# Fitting a minibinder to RsfS

How can a small helical protein cover exposed aromatic and aliphatic side chains while also satisfying the charges and backbone groups around them? That is the problem posed by this site on the ribosomal silencing factor RsfS from Clostridiaceae, where strands, helices and loops all contribute to the surface.

Target sequence: MINNTMETVKIIIKAIDEKKGLDIRILDINNVSNIADFFIIAHGKSTRQVKAIADEIEKSLKEKAVLLGHKEGYRDGKWILLDYIDVVVHVFTEDERAFYGVERVWKDAKDICLDNF

Starting binder, 74 residues: SRKEVLIPFLKYLFRMILRRLEGDEEARKRIEEAFKELIKEMEGVDDEDDMPDVFENLVRALLDAEAEFERENR

Predicted complex (target, then binder):
């Protein structure tokens, strides 16, 4: 059982890394919006890998009794959103991440160093 | 298409903002009006190569509207 947002973030990062997710970014968005505390952004090389990353995240958090609030985009696997309320995960294919440049939209958010995890 | 990928995420972002404004009907109404205008702009985009800039502008506009509300209501 997990009791805080940072433990959720740690589990998510480990799950992404386990499935070889790339270029993991952790954004503290509290200075930008109240929609969540953190965004986690990563990509895979294919829709299959993106789905595998999302599946591993869900599996790892379910084992800790952390319930998913909402999932979007899973069928296509180009941009999967996993909403854990205070933490929102975005897993893209590499091409979709490059196309939208989603980090640019959140440029005012504080980038959290992966060394903390 | 890129619109088919993008519009659902914009709608979900909008729902996330509304979730944080529960209990303040005036703020929710203002955000809803802003979102309707932004969706009209998105639906009017002809060139999918413009979608990244349109996406950024739409998200920024929604976040600006939320920030203005936060300043007014603590």
């Amino acid at each position: 059982m997990i009791n805080n947002t940072m433990e959720t973030v740690k589990i998510i990062i480990k799950a992404i890394d386990e499935k070889k997710g790339l270029d993991i970014r952790i954004l503290d968005i509290n200075n930008v919006s109240n929609i969540a505390d953190f965004f986690i952004i990563a990509h895979g090389k294919s829709t299959r890998q993106v789905k595998a990353i999302a599946d591993e995240i869900e599996k790892s958090l379910k084992e800790k009794a952390v319930l998913l609030g909402h999932k979007e985009g899973y069928r296509d696997g180009k941009w999967i959103l996993l909403d854990y309320i205070d933490v929102v995960v975005h897993v893209f294919t590499e091409d979709e991440r490059a196309f939208y440049g989603v980090e640019r939209v959140w440029k005012d958010a504080k980038d959290i160093c992966l060394d903390n995890f | 298409s890129r619109k088919e990928v993008l519009i659902p995420f914009l709608k979900y972002l909008f729902r996330m903002i509304l979730r944080r404004l529960e209990g303040d009907e005036e703020a929710r109404k203002r955000i809803e009006e802003a979102f309707k205008e932004l969706i009209k702009e998105m639906e009017g985009v002809d060139d999918e190569d413009d979608m990244p800039d349109v996406f950024e502008n739409l998200v920024r506009a929604l976040l600006d509207a939320e920030a203005e509300f936060e300043r007014e209501n603590r």

All structures and outcomes here are computed, and no experiment supports the judgments about binding. The binder meets the target through its first and third helices. Each round edits the best design so far, called the parent, and is compared with it.

## Round 1

Q: What does Phe9Met/Met51Leu do to the starting binder?

A: It ranks better and becomes the parent. In helix 1, Met9 keeps the phenylalanine's contacts with target Trp79 and Leu81 and adds Glu72, perhaps because a flexible chain fits these strands more easily. In helix 3, Leu51 touches target Phe99 as methionine did. Binder Leu13 also gains target Trp106. Neither edit can be credited alone.

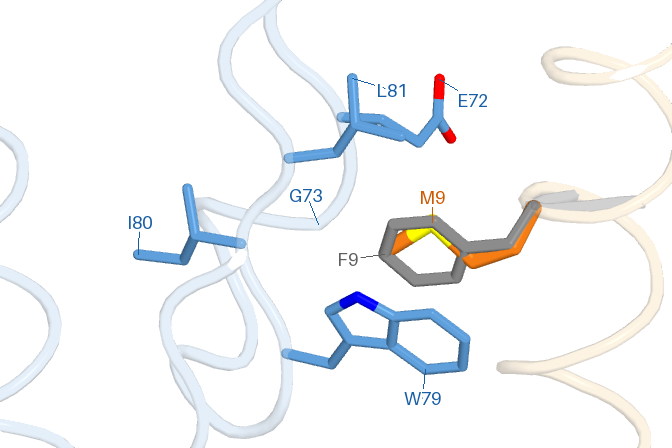
Phe9Met beside target Glu72, Trp79 and Leu81, with the old side chain gray, the new one orange and target residues blue. In every panel, a dashed line is a polar contact in that particular model; some don't hold up in repeat predictions, and the text doesn't count them.

## Round 2

Q: How does Leu6Gln/Val59Ile fare?

A: The pair underperforms in silico and is dropped. Leu6 lies against target Trp79 and Tyr100, whereas polar Gln6 keeps only Tyr100. Ile59 retains valine's partners, target Val105 and Trp106, but binder Leu13 and Phe55 lose contacts with that same patch. Reduced nonpolar packing is a plausible cause.

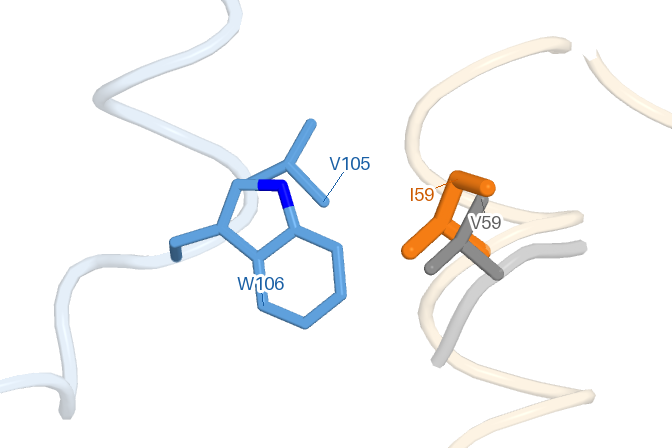
Val59Ile with target Val105 and Trp106.

## Round 3

Q: What follows from Arg15Lys/Pro52Gln?

A: The ranking stays about level, so the parent remains. Binder position 15 has no lasting target contact with either side chain. Pro52 rests on target Phe99 and forms a backbone hydrogen bond with Arg104; Gln52 instead bonds to the Phe99 backbone. Binder Phe55 gains target Tyr100 while Leu13 loses its contact, so the changes may offset each other.

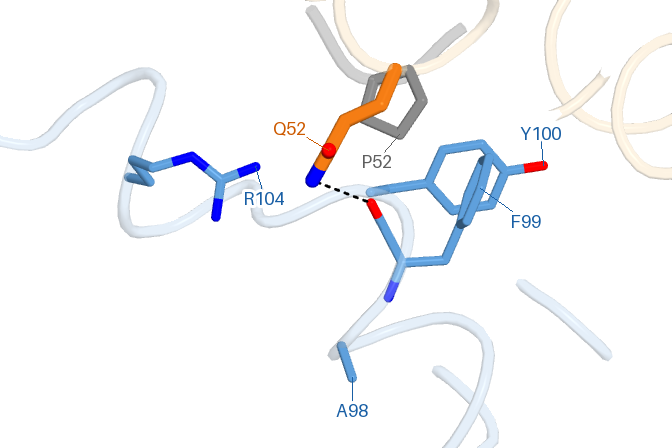
Pro52Gln near target Phe99, Tyr100 and Arg104.

## Round 4

Q: What happens with Ile17Lys/Arg20Asp in helix 1?

A: The modelled interaction gets weaker, and both edits are discarded. Ile17 sits against Ile35 in a target loop, which Lys17 only grazes. Arg20 hydrogen-bonds to the backbone of target Asn34, Ile35 and Ile85 and pairs with Asp86; Asp20 merely touches Asn34. A carboxylate probably suits this spot poorly, since it cannot donate to backbone carbonyls and shares Asp86's charge.

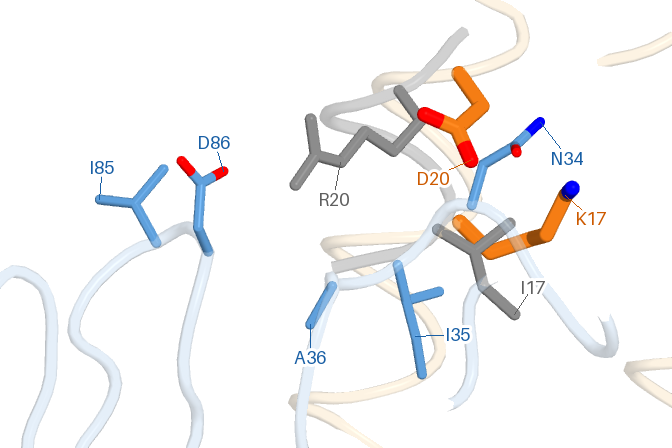
Ile17Lys/Arg20Asp facing target Asn34, Ile35, Ile85 and Asp86.

## Round 5

Q: Where does Pro52Val/Leu63Phe leave the design?

A: It ranks worse, and the parent stands. Phe63 extends beyond leucine's partner, target Trp106, to Val32, Ser33 and Ile35. Val52 keeps target Phe99 but loses the backbone bond to Arg104, and binder Leu13 comes away from Trp106. The large ring may crowd its neighbors, though the contacts do not settle which edit is responsible.

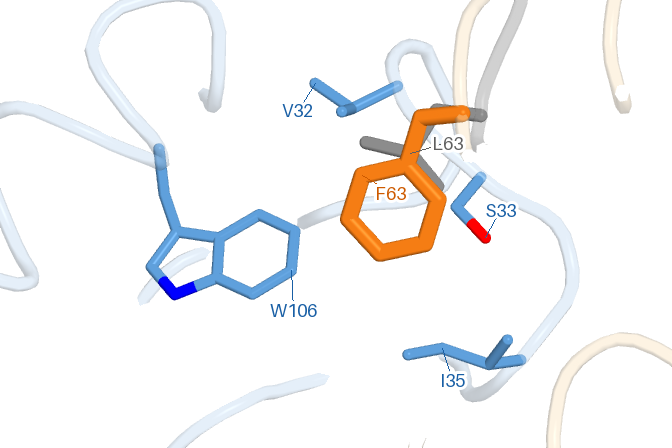
Leu63Phe among target Val32, Ser33, Ile35 and Trp106.

## Round 6

Q: What is the effect of Arg20Val/Asp53Gln?

A: The pair outperforms the parent in silico and replaces it. Val20 stays against target Asn34 and Ile35 but gives up arginine's hydrogen bonds and salt bridge. Gln53 loses aspartate's salt bridge to target Arg104, and binder Ile17 leaves Ile35. These losses do not explain the gain, although exposed salt bridges often contribute little because water competes for both charges.

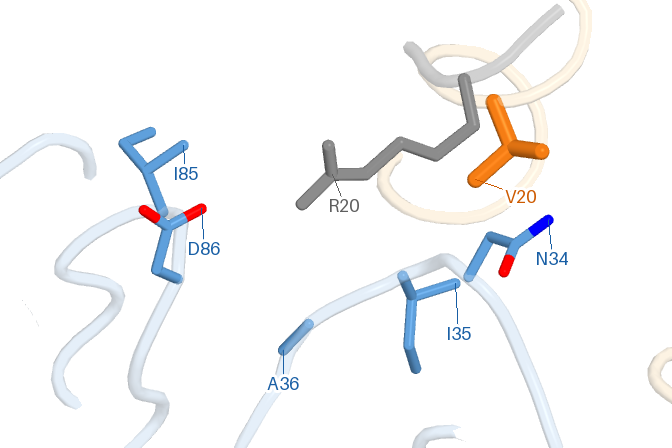
Arg20Val beside target Asn34, Ile35 and Asp86.

## Round 7

Q: How does the target's strand surface respond to binder Tyr12Trp?

A: The edit is predicted to be helpful and is carried forward. Trp12 preserves tyrosine's packing on target His70, Leu81 and Asp83 and its hydrogen bond to Asp83, while also reaching Phe39 and Val88. The indole offers more nonpolar surface and still has a donor. That apparently outweighs losses elsewhere, including binder Arg19's salt bridge to Asp83.

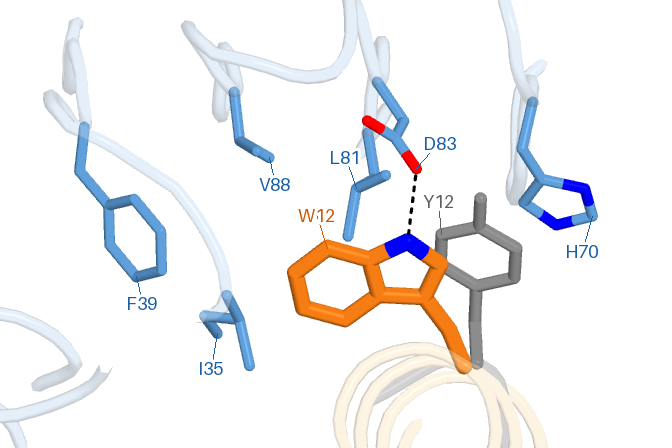
Tyr12Trp with target Phe39, His70, Leu81, Asp83 and Val88.

## Round 8

Q: What comes of Glu56Leu in helix 3?

A: This edit is predicted to be harmful and is not kept. Glu56 lies against target Arg104 and Val105 and forms a salt bridge with the arginine. Leu56 keeps Val105 and adds Gly101 and Val102, but loses Arg104. Binder Trp12 and Phe55 also shed packing. With Asp53 already gone, Glu56 may matter as the remaining charge partner for Arg104.

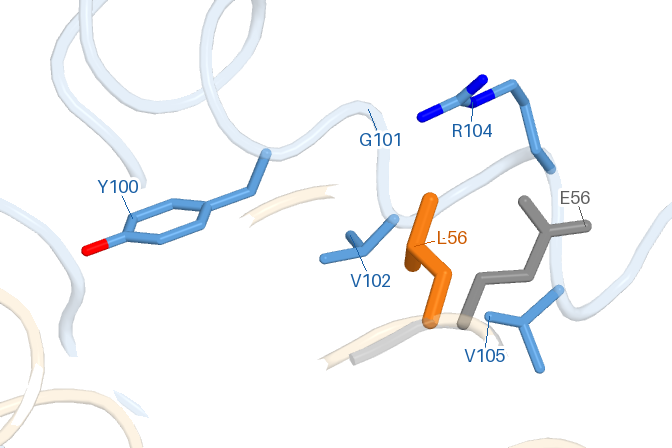
Glu56Leu near target Gly101, Val102, Arg104 and Val105.

## Round 9

Q: How does Leu6His/Leu51Ala compare with the parent?

A: It ranks far worse and is set aside. His6 still touches target Trp79 and Tyr100, and Ala51 contacts Phe99, which Leu51 now only brushes. Elsewhere, binder Arg2 loses target Glu96 and Tyr100, and Val5 loses Trp79, although some new contacts appear. The start of helix 1 seems to shift, possibly because histidine fits between the aromatics less well than leucine.

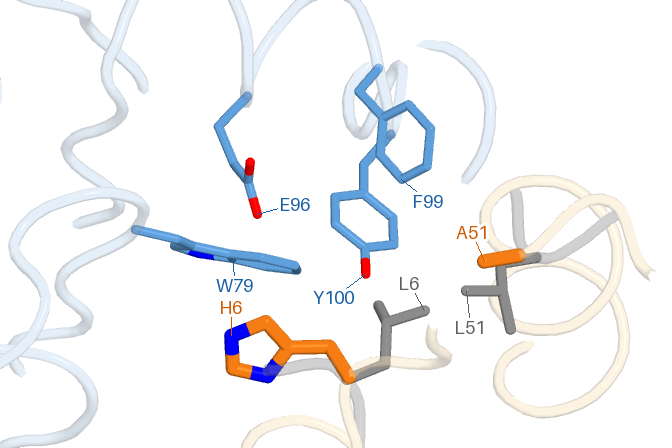
Leu6His/Leu51Ala with target Trp79, Glu96, Phe99 and Tyr100.

## Round 10

Q: What does Met16Lys change?

A: The modelled interaction gets stronger, giving a new parent. Met16 simply leans on target Ile35. Lys16 keeps that contact, forms a salt bridge with target Asp83 and hydrogen-bonds to the backbone of Ile35 and Ile85. Lysine likely suits this boundary because its carbon chain covers nonpolar surface while its charged tip finds several acceptors.

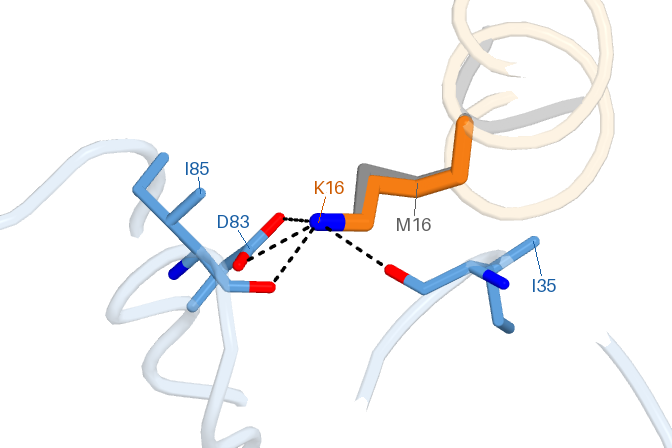
Met16Lys with target Ile35, Asp83 and Ile85.

## Round 11

Q: What is the result of Val5Ala/Pro52Ser?

A: The design ranks worse, so neither edit survives. Val5 contacts target Trp79 and Tyr100, while the shorter Ala5 scarcely reaches Tyr100. Ser52 keeps proline's contact with target Phe99 and adds hydrogen bonds to its backbone and to Arg104. Lost coverage of the aromatics may outweigh those bonds, but the two effects are not separated.

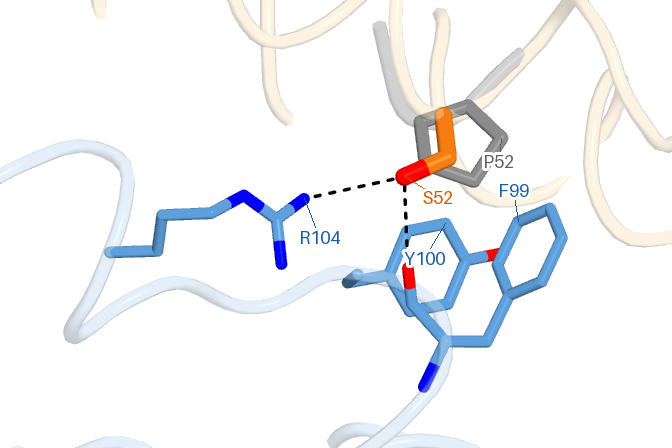
Pro52Ser beside target Phe99, Tyr100 and Arg104.

## Round 12

Q: And what about Val5Thr?

A: It is predicted to be harmless, but without a clear gain the parent stays. Threonine has nearly valine's branched shape and keeps both target Trp79 and Tyr100, while binder Arg2 gains a backbone bond to Tyr100. Together with the alanine variant, this suggests that size matters more here than a fully nonpolar side chain.

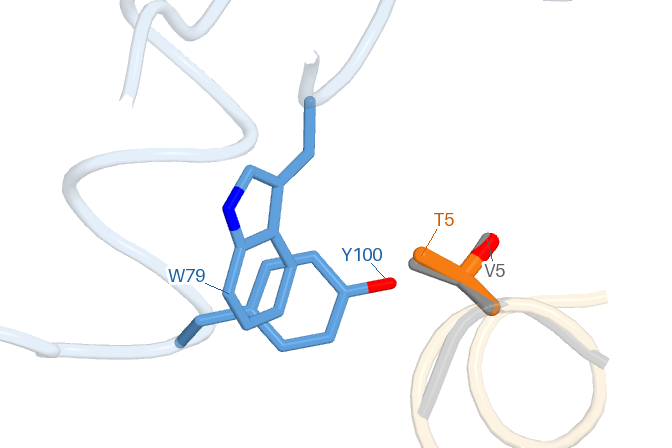
Val5Thr with target Trp79 and Tyr100.

## Round 13

Q: How does Arg2Lys/Leu13Tyr perform?

A: It underperforms in silico and is rejected. Lys2 keeps arginine's salt bridge to target Glu96 and its contact with Phe99, but loses Tyr100. Tyr13 retains leucine's packing on target Trp106, adding a hydrogen bond to it and a contact with Ile35. Meanwhile, binder Phe55 loses target Val105 and Val59 loses Trp106, so the tyrosine may be displacing helix 3.

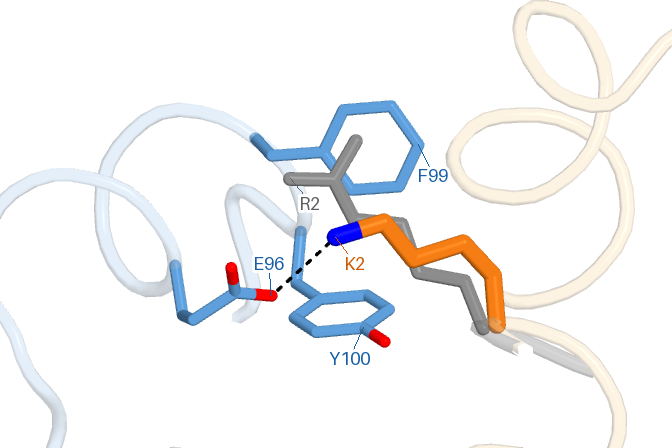
Arg2Lys near target Glu96, Phe99 and Tyr100.

## Round 14

Q: What does the model make of Pro8Arg/Ala67Asn?

A: The pair ranks about the same and is not adopted. Arg8 adds a salt bridge to proline's existing contact with target Glu72. Asn67 bonds to the backbone of target Val32, where alanine has no persistent contact. Binder Leu13 gains target Ile35, and Val5 loses Tyr100. The new polar bonds may only replace bonds to water.

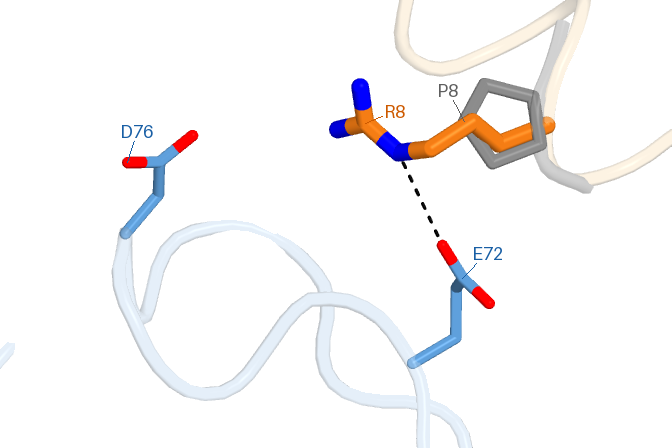
Pro8Arg with target Glu72 and Asp76.

## Round 15

Q: What does Ala67Asn do alone?

A: The ranking is again essentially unchanged, and the parent is retained. Asn67, late in helix 3, makes the same bond to the target Val32 backbone with no other contact changes. That bond therefore appears to add little, and the previous round is unlikely to hide a large benefit from it.

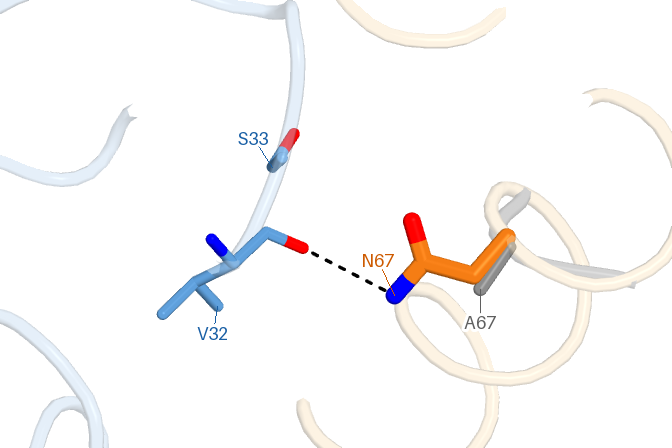
Ala67Asn beside target Val32 and Ser33.

## Round 16

Q: How does Glu66Arg turn out?

A: The modelled interaction gets weaker, and the edit is dropped. Glu66 rests on target Ser33, hydrogen-bonding to it and to the Asn34 backbone. Arg66 bonds only to Asn34, binder Glu70 loses its own bond to that residue, and Trp12 loses target Phe39. This loop seems better matched by an acceptor at binder position 66.

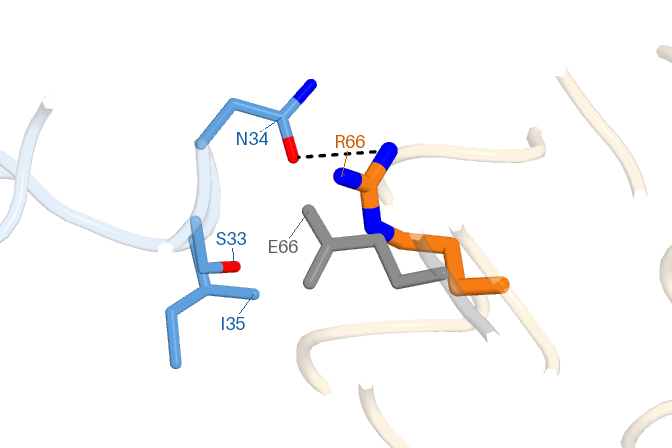
Glu66Arg with target Ser33, Asn34 and Ile35.

## What RsfS asks of a binder

The best design comes from round 10 and carries Phe9Met/Tyr12Trp/Met16Lys/Arg20Val/Met51Leu/Asp53Gln. It ranks far better than the start, with a confidently predicted interface.

Final sequence: SRKEVLIPMLKWLFRKILRVLEGDEEARKRIEEAFKELIKEMEGVDDEDDLPQVFENLVRALLDAEAEFERENR

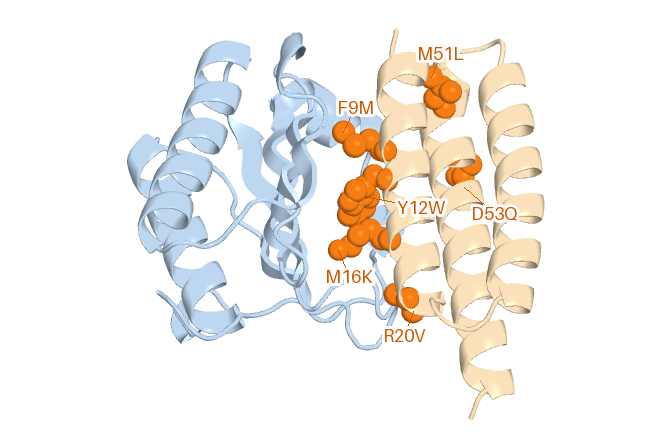
The final complex, with the target pale blue, the binder pale orange and side chains that differ from the start as orange spheres.

The predictions favor closely fitted nonpolar packing. Binder Val5, Leu6 and Met9 cover the area around target Trp79, Leu81 and Tyr100, while Leu13, Phe55, Val59 and Leu63 cover Val105 and Trp106. Position 12 does best with a large aromatic that can also donate to target Asp83.

Among polar groups, the predictions favor those with several interactions: binder Lys16 at target Asp83 and the nearby backbone, Glu56 along Arg104, and Glu66 at Ser33 and Asn34. Binder Arg2 also pairs with target Glu96 while packing on its aromatic neighbors. Extra polar bonds from positions 8 and 67 bring no evident benefit.

The single edits argue against leucine at binder position 56 and arginine at 66. Paired edits suggest, less firmly, avoiding polar residues at 6, alanine at 5, charges introduced at 17 and 20, and bulky rings at 13 or 63.